Scientist: The target is a bacterial acetyltransferase family protein, possibly just one domain: MWKLDIDQDTQLKLLELKDAEMLFALVDSCRPYLRQWLPWIDATQTVDNSRQFIEFGLQKFAANNGLEAGIWYKGQLAGVIGLHYIDRTNKKTSIGYWLAEPFQGYGLMTKACRALISYVFEQLQLNRVEIRVAVDNGKSRAIPERLGFVNEGVVREVEWLYDHFVDHIVYGMLAKEWA

The starting design is a 94-residue minibinder: HLTVRQRRRIAEQYERQAERVLAEVDDPRLERLFRAFERRLDALDRALGRSEGDEPSAALARAYQRVVNAFFRFMSEYFRRYVGGLGFSDFDED

A model of the two together, with the target as the first chain:
């Protein structure tokens, strides 16, 4: 199965159906924290909801149109990172991610993003990676900024988040810029 | 390496999946993406009508790929908004 070894303690692994219970438990354990910026938390009520997400990720992977991977730290599932889609005509993709609250402070998401972006440019031979983040989500914005992405502008009121609209910043990285 | 029949079956499965999802939500952005997907399905249907045998022409292969792209764009937006997508990140230095 697809994986990227990052270091002795950290790896990305394609989510598999057997991970559904653990993924749901992780989400369920951090609902208030994750709900701040993830619009799907209230809808995730059973293991079957998490299983459906994993099934879609596997369907996407089989069609060469994206992937959803678990971030594993010291043998524990810490969060999710993935490619929302792969546009092979325009050679670009978009990364989404989240990290459970207990796993903050270890640099895990920066490592995960760096590894996945390198995979995208080196193995998939794409030209462009996008990260779209809510303007007021400082923690998520810090990742593309730390990695040297270009802030390409604001898309106004692009997402309904439970009871209000949020703006997104589009961050872009080109293959020629990636060191 | 998909045949014409395999592409037709997959596109029909994608259509059924997208219709089920759209029926569960009242979401204008998903409706716009679904309409874009429907337009690609119509184009594929026309290419299928011109097709002879089970080996896809270049035109049919292109029409099919556009259906695939539109399907996953629609479904990814559904999952990002309702099941999974953007994340919170650690902020571990400074």
């Amino acid at each position: 199965m697809w994986k990227l070894d990052i270091d002795q303690d950290t790896q990305l692994k394609l989510l598999e159906l057997k991970d559904a219970e653990m993924l749901f438990a992780l989400v369920d354990s951090c609902r208030p924290y994750l709900r701040q910026w993830l619009p799907w938390i209230d809808a995730t009520q059973t293991v079957d909801n998490s299983r459906q997400f994993i099934e879609f990720g596997l369907q996407k992977f089989a069609a060469n149109n994206g992937l959803e991977a678990g971030i594993w730290y010291k043998g524990q599932l810490a969060g999710v990172i993935g490619l929302h889609y792969i546009d092979r005509t325009n050679k670009k993709t978009s990364i989404g991610y989240w990290l459970a609250e207990p796993f903050q402070g270890y640099g895990l998401m920066t490592k995960a993003c760096r590894a996945l972006i390198s995979y995208v440019f080196e193995q998939l031979q794409l030209n462009r990676v996008e990260i779209r983040v809510a303007v007021d989500n400082g923690k998520s914005r810090a990742i593309p900024e730390r990695l040297g992405f270009v802030n390409e502008g604001v898309v106004r009121e692009v997402e309904w988040l439970y009871d209000h609209f949020v703006d997104h910043i589009v961050y872009g990285m080109l293959a020629k810029e990636w060191a | 390496h998909l045949t014409v029949r395999q592409r037709r079956r997959i596109a029909e499965q994608y259509e059924r999946q997208a219709e089920r999802v759209l029926a569960e939500v009242d979401d204008p952005r998903l409706e716009r993406l679904f309409r874009a997907f429907e337009r690609r399905l119509d184009a594929l249907d026309r290419a299928l009508g011109r097709s002879e045998g089970d080996e896809p022409s270049a035109a049919l292969a292109r029409a099919y790929q556009r259906v695939v792209n539109a399907f996953f764009r629609f479904m990814s937006e559904y999952f990002r908004r309702y099941v999974g997508g953007l994340g919170f990140s650690d902020f571990d230095e400074d």

Where does it sit?

Colleague: Its third helix lies against the target helix bearing Phe53 and Phe56, and its tail reaches the strand around target Tyr97. All structures and binding effects here are computed, not measured. Each trial modifies the incumbent, the best design so far.

Scientist: Binder Phe79, in helix 3, rests against target Gln52, Phe53 and Phe56. Is the p.Phe79Trp variant predicted to bind more strongly?

Colleague: No, it appears weaker. Tryptophan touches the same residues, so its larger ring may simply fit less well.

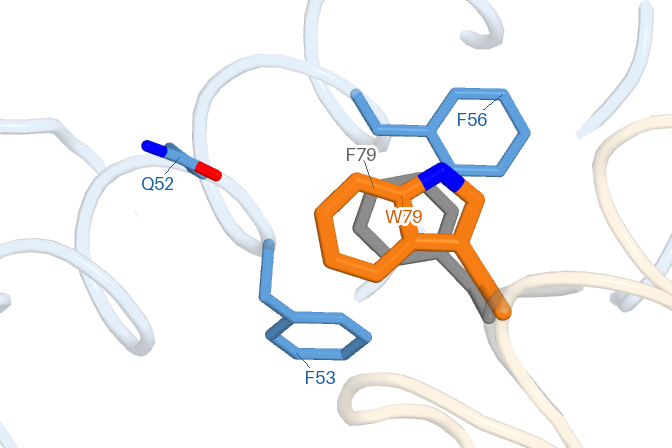
The p.Phe79Trp swap, old side chain gray and new orange, with target Gln52, Phe53 and Phe56 in blue. The close-ups each come from a single predicted structure, whose polar contacts are dashed; the description keeps to bonds found in a majority of the models.

Scientist: Binder Gln17 in helix 1 hydrogen-bonds to target Gln59, Val83 grazes target Trp40, Thr44, Asn49 and Phe53, and Asp92 touches target Gly105. Would p.Gln17Lys, p.Val83Tyr and p.Asp92Phe together bind better or worse?

Colleague: Worse, by prediction. Tyrosine meets target Ala43 and Asn49, and phenylalanine target Gln104, but lysine loses the hydrogen bond. No single swap can be blamed.

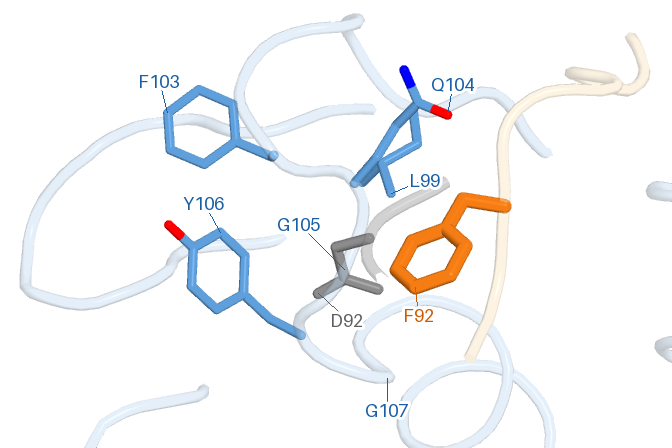
The p.Asp92Phe swap near target Gln104 and Gly105, with the old binder overlaid on the new pose.

Scientist: Binder Phe71, in helix 3, brushes target Gln59. With p.Phe71Asp, would the complex be more or less stable?

Colleague: Far less stable in the model, with no reliable placement. Phenylalanine may support the binder's own fold in a way a charged residue cannot.

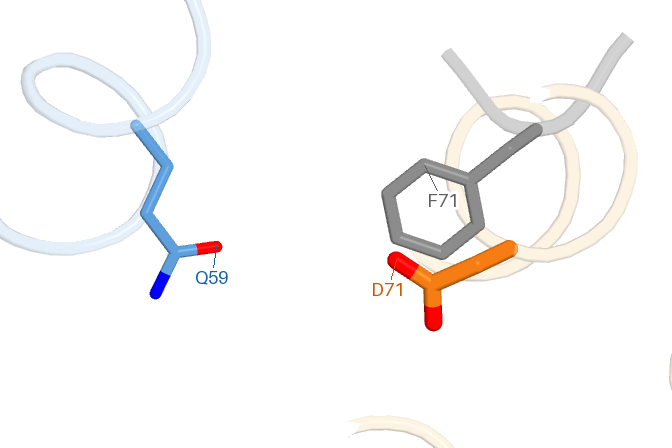
The p.Phe71Asp swap beside target Gln59.

Scientist: Verdict on p.Gln17Ile, replacing the hydrogen-bond partner of target Gln59?

Colleague: Predicted detrimental. Isoleucine makes no lasting contact, suggesting that glutamine's amide matters.

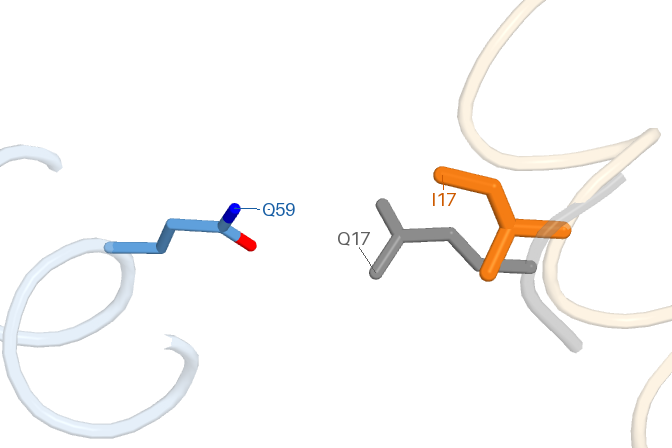
The p.Gln17Ile swap beside target Gln59.

Scientist: Binder Gln65, in helix 3, has no consistent target contact. Is p.Gln65Asp predicted to strengthen binding?

Colleague: Yes, and it joins the incumbent. Aspartate makes no consistent contact either, though the tail gains hydrogen bonds to target Gly105 and Thr110. Local contacts don't explain the gain.

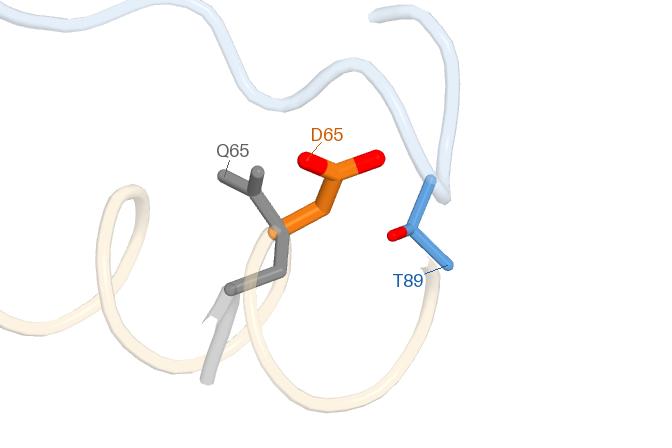
The p.Gln65Asp swap with target Thr89.

Scientist: In the tail, Asp90 touches target Lys139, and its backbone bonds to target Tyr33. Would p.Asp90Phe bind better or worse?

Colleague: Neither; predicted binding is about the same. Phenylalanine nestles against target Tyr33, Leu34, Trp37 and Leu38, but those recent tail bonds disappear, perhaps cancelling the benefit. Asp90 stays.

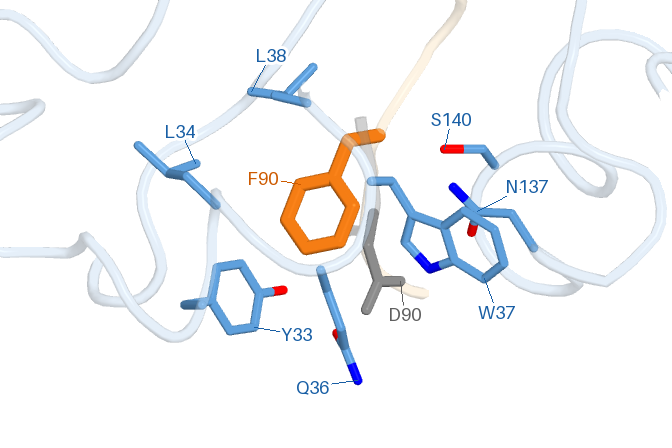
The p.Asp90Phe swap among target Tyr33, Leu34, Trp37 and Leu38.

Scientist: Tail residue Phe88 lies against target Arg132, Val133 and His168. Would p.Phe88Ile make the complex more or less stable?

Colleague: About equally stable, as modelled. Isoleucine trades target His168 for Ser140, plausibly an even exchange, and isn't kept.

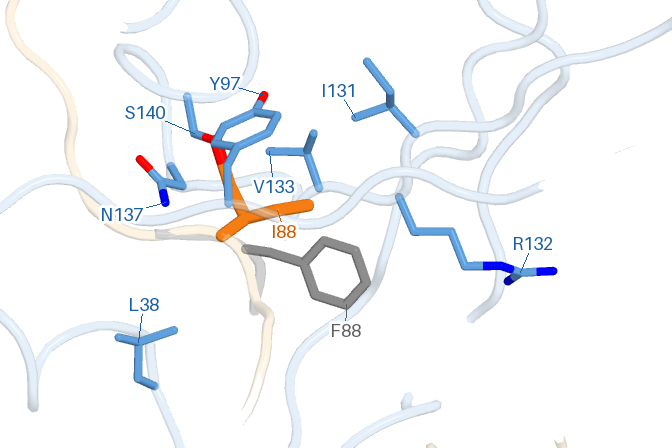
The p.Phe88Ile swap near target Arg132, Val133 and Ser140.

Scientist: Binder Gly84, just past helix 3, scarcely reaches target Trp40, Thr44 and Phe53. Verdict on p.Gly84Ile?

Colleague: Predicted beneficial, and carried forward. Isoleucine presses against those residues and target Leu23, probably filling a hydrophobic hollow that glycine leaves empty.

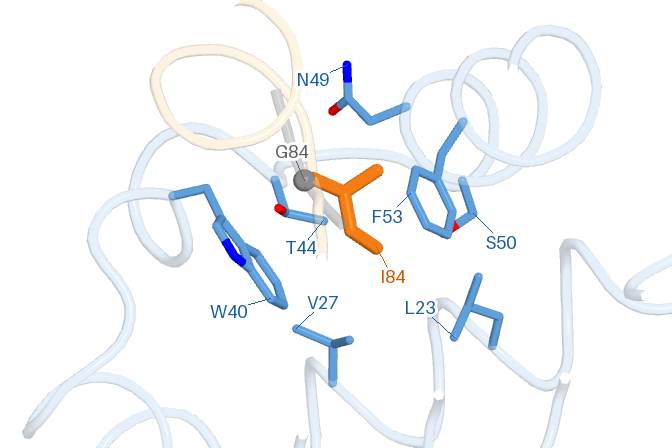
The p.Gly84Ile swap among target Leu23, Trp40, Thr44 and Phe53.

Scientist: In binder helix 3, Val68 touches target Asn65, Arg80 forms a salt bridge with target Glu159, and Tyr82 grazes target Ala43. Are p.Val68Leu, p.Arg80Lys and p.Tyr82His together predicted to strengthen binding?

Colleague: No, it appears weaker. Lysine keeps the bridge and histidine the glancing contact, while leucine only skims target Ala63 and Asn65. Looser packing may contribute, but the swaps aren't separated.

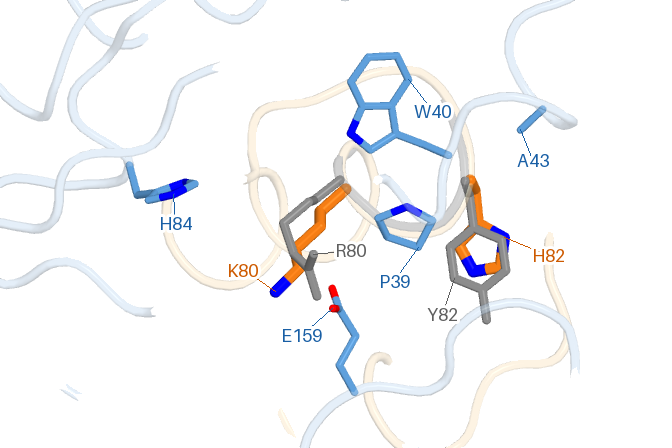
The p.Arg80Lys and p.Tyr82His swaps near target Glu159 and Ala43.

Scientist: Binder Phe88 now touches target Arg132, Val133, Ala134 and His168, its backbone bonding to target His84. Would p.Phe88Ala bind better or worse?

Colleague: About the same, computationally. Alanine keeps the backbone bond and still reaches target Arg132 and His168, so the ring seems dispensable. The incumbent stands.

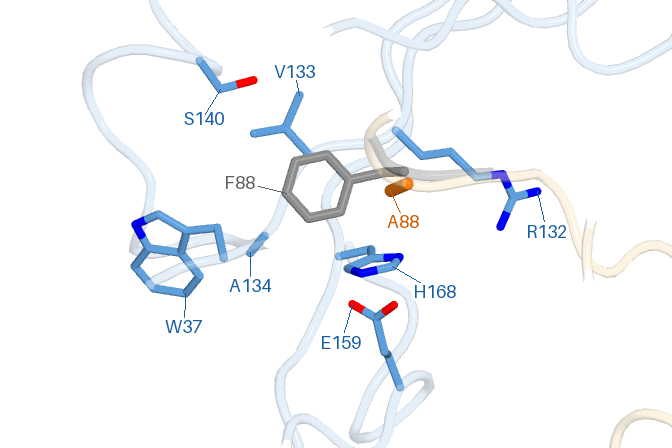
The p.Phe88Ala swap near target Arg132 and His168.

Scientist: Binder Asn69, in helix 3, sits against target Asp87. With p.Asn69Lys, would the complex be more or less stable?

Colleague: Far less stable, by prediction, and no trustworthy arrangement emerges. Lysine near aspartate sounds attractive, and the contacts don't explain the loss.

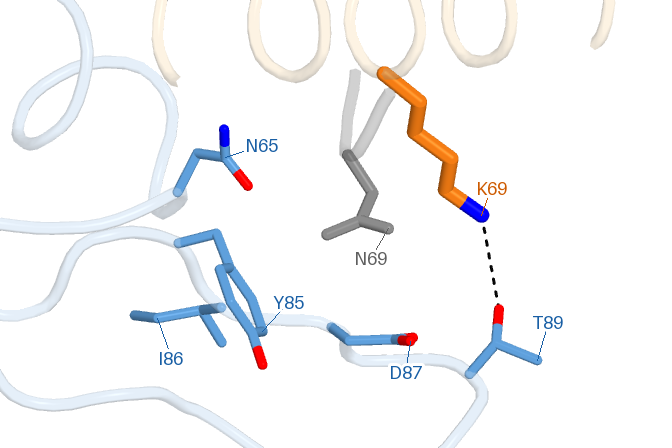
The p.Asn69Lys swap near target Asn65 and Asp87.

Scientist: Verdict on p.Phe88His, changing the ring beside target Arg132 and Val133?

Colleague: Predicted neutral, so not kept. Histidine hydrogen-bonds to the backbone of target Ile95 and Arg132, perhaps offsetting reduced packing.

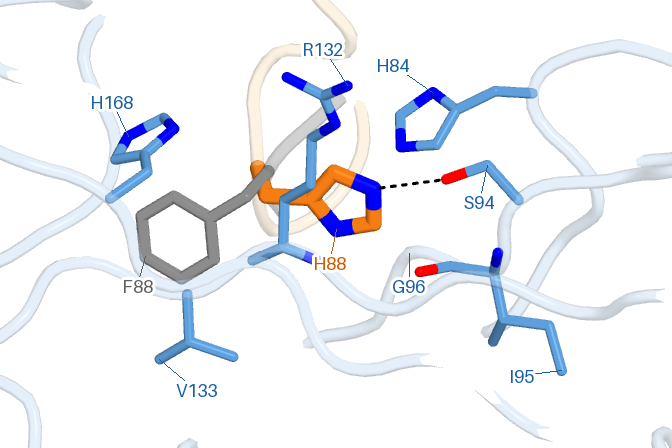
The p.Phe88His swap near target Ile95 and Arg132.

Scientist: Tail residue Gly87 pairs backbone to backbone with target Tyr97. Is the p.Gly87His variant predicted to bind more strongly?

Colleague: No, it appears far weaker. Histidine keeps that bond and adds others to target Trp98 and Glu159, but its neighbors lose backbone bonds to target Trp40 and His84. Glycine probably permits a tail shape that histidine disrupts.

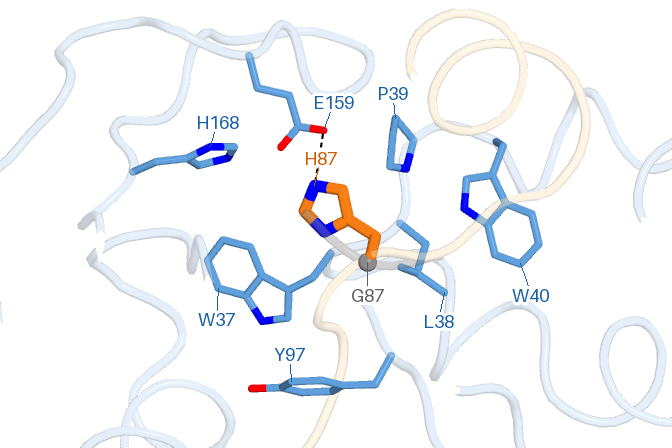
The p.Gly87His swap near target Leu38, Tyr97 and Glu159.

Scientist: Would p.Phe88Tyr, adding a hydroxyl to the ring against target Arg132 and His168, bind better or worse?

Colleague: Neither, in the model. Tyrosine gains a hydrogen bond to target Asn137 and leaves target His168, apparently for no net benefit.

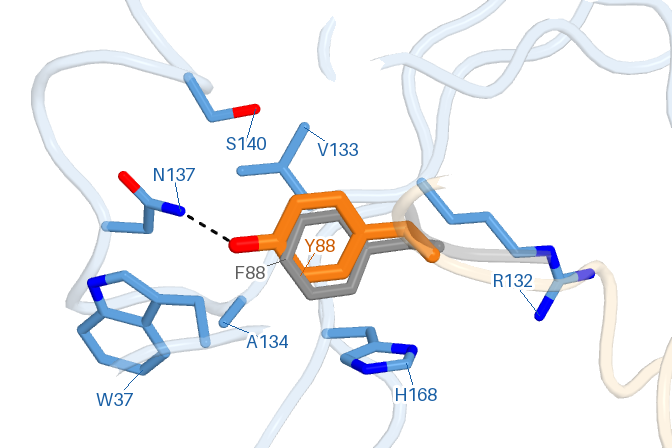
The p.Phe88Tyr swap near target Arg132 and Asn137.

Scientist: If p.Phe88Asn replaces that same ring with a small amide, is the complex more or less stable?

Colleague: About equally stable, by prediction. Asparagine touches target Arg132 and bonds to its backbone, possibly compensating for lost contacts. Phe88 stays.

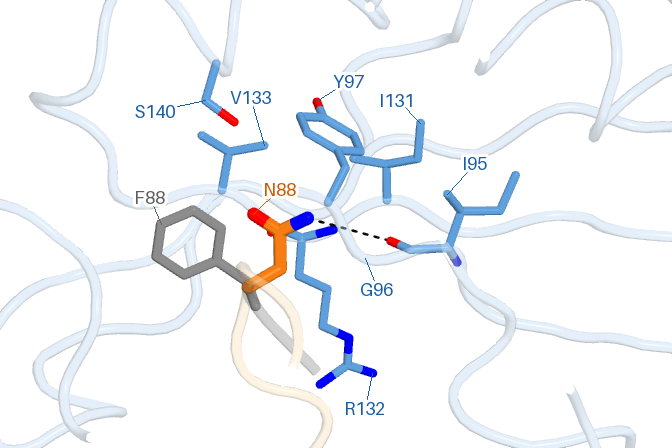
The p.Phe88Asn swap near target Arg132 and Val133.

Scientist: Tail residue Phe91 leans on target His168. Verdict on p.Phe91Trp?

Colleague: Predicted neutral, leaving the incumbent unchanged. Tryptophan finds no stable partner, suggesting that the old contact contributes little.

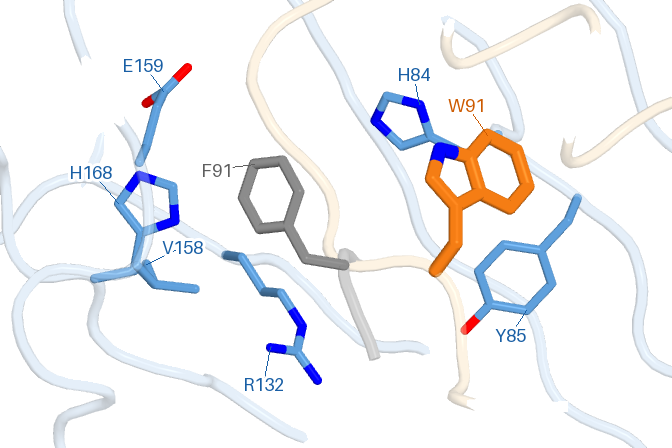
The p.Phe91Trp swap with target His168.

Scientist: Binder Ser76, in helix 3, touches target Phe56 and hydrogen-bonds to target Lys60 and the His84 backbone. In the tail, Asp92 now lacks a regular partner, and Glu93 lies near the like-charged target Asp87. Are p.Ser76Asn, p.Asp92Leu and p.Glu93Asp together predicted to strengthen binding?

Colleague: Yes, it appears stronger, and all are kept. Asparagine preserves serine's contacts, leucine meets target Tyr85, and the shorter Asp93 has no persistent contact. Added packing and reduced repulsion may both help, but no swap earns individual credit.

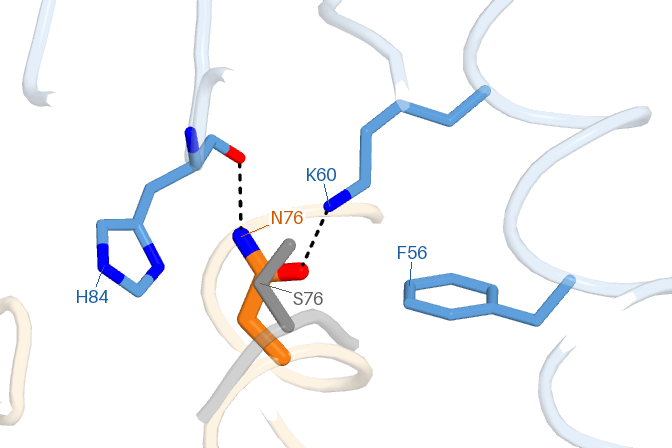
The p.Ser76Asn swap near target Phe56, Lys60 and His84.

Scientist: Which design is best overall?

Colleague: The one carrying p.Gln65Asp, p.Ser76Asn, p.Gly84Ile, p.Asp92Leu and p.Glu93Asp. It has a confidently modelled interface and is predicted to bind far better than the start: HLTVRQRRRIAEQYERQAERVLAEVDDPRLERLFRAFERRLDALDRALGRSEGDEPSAALARAYDRVVNAFFRFMNEYFRRYVIGLGFSDFLDD

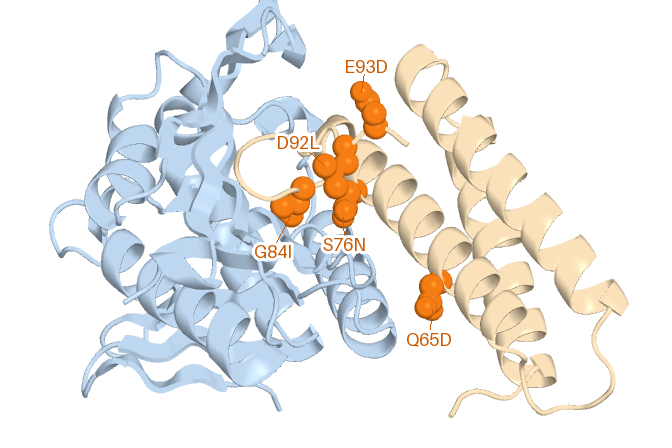
The final complex, target pale blue and binder pale orange, with changed side chains as orange spheres.

Scientist: What does this target want from a binder?

Colleague: The predictions favor a hydrophobic helix face, with binder Phe72, Met75 and Phe79 around target Phe56, followed by a nonpolar side chain such as Ile84 against target Leu23, Trp40 and Phe53. Polar contacts flank this core: binder Gln17 and Asn76 hydrogen-bond to target Gln59 and Lys60 respectively, and binder Arg80 and Arg81 pair with target Glu159. The tail attaches through backbone bonds from residues 85 to 88, with Leu86 tucked against the target's strands and glycine preferred at 87.

They also favor Asp65, for unclear reasons, and Asn76, Leu92 and Asp93 as a set. Binder position 88 accepts small, polar, aliphatic or aromatic side chains. The predictions argue most strongly against aspartate at 71, lysine at 69 and histidine at 87, and also against tryptophan at 79 or giving up the amide at 17. Extra contacts alone don't ensure better predicted binding, especially when existing ones are displaced.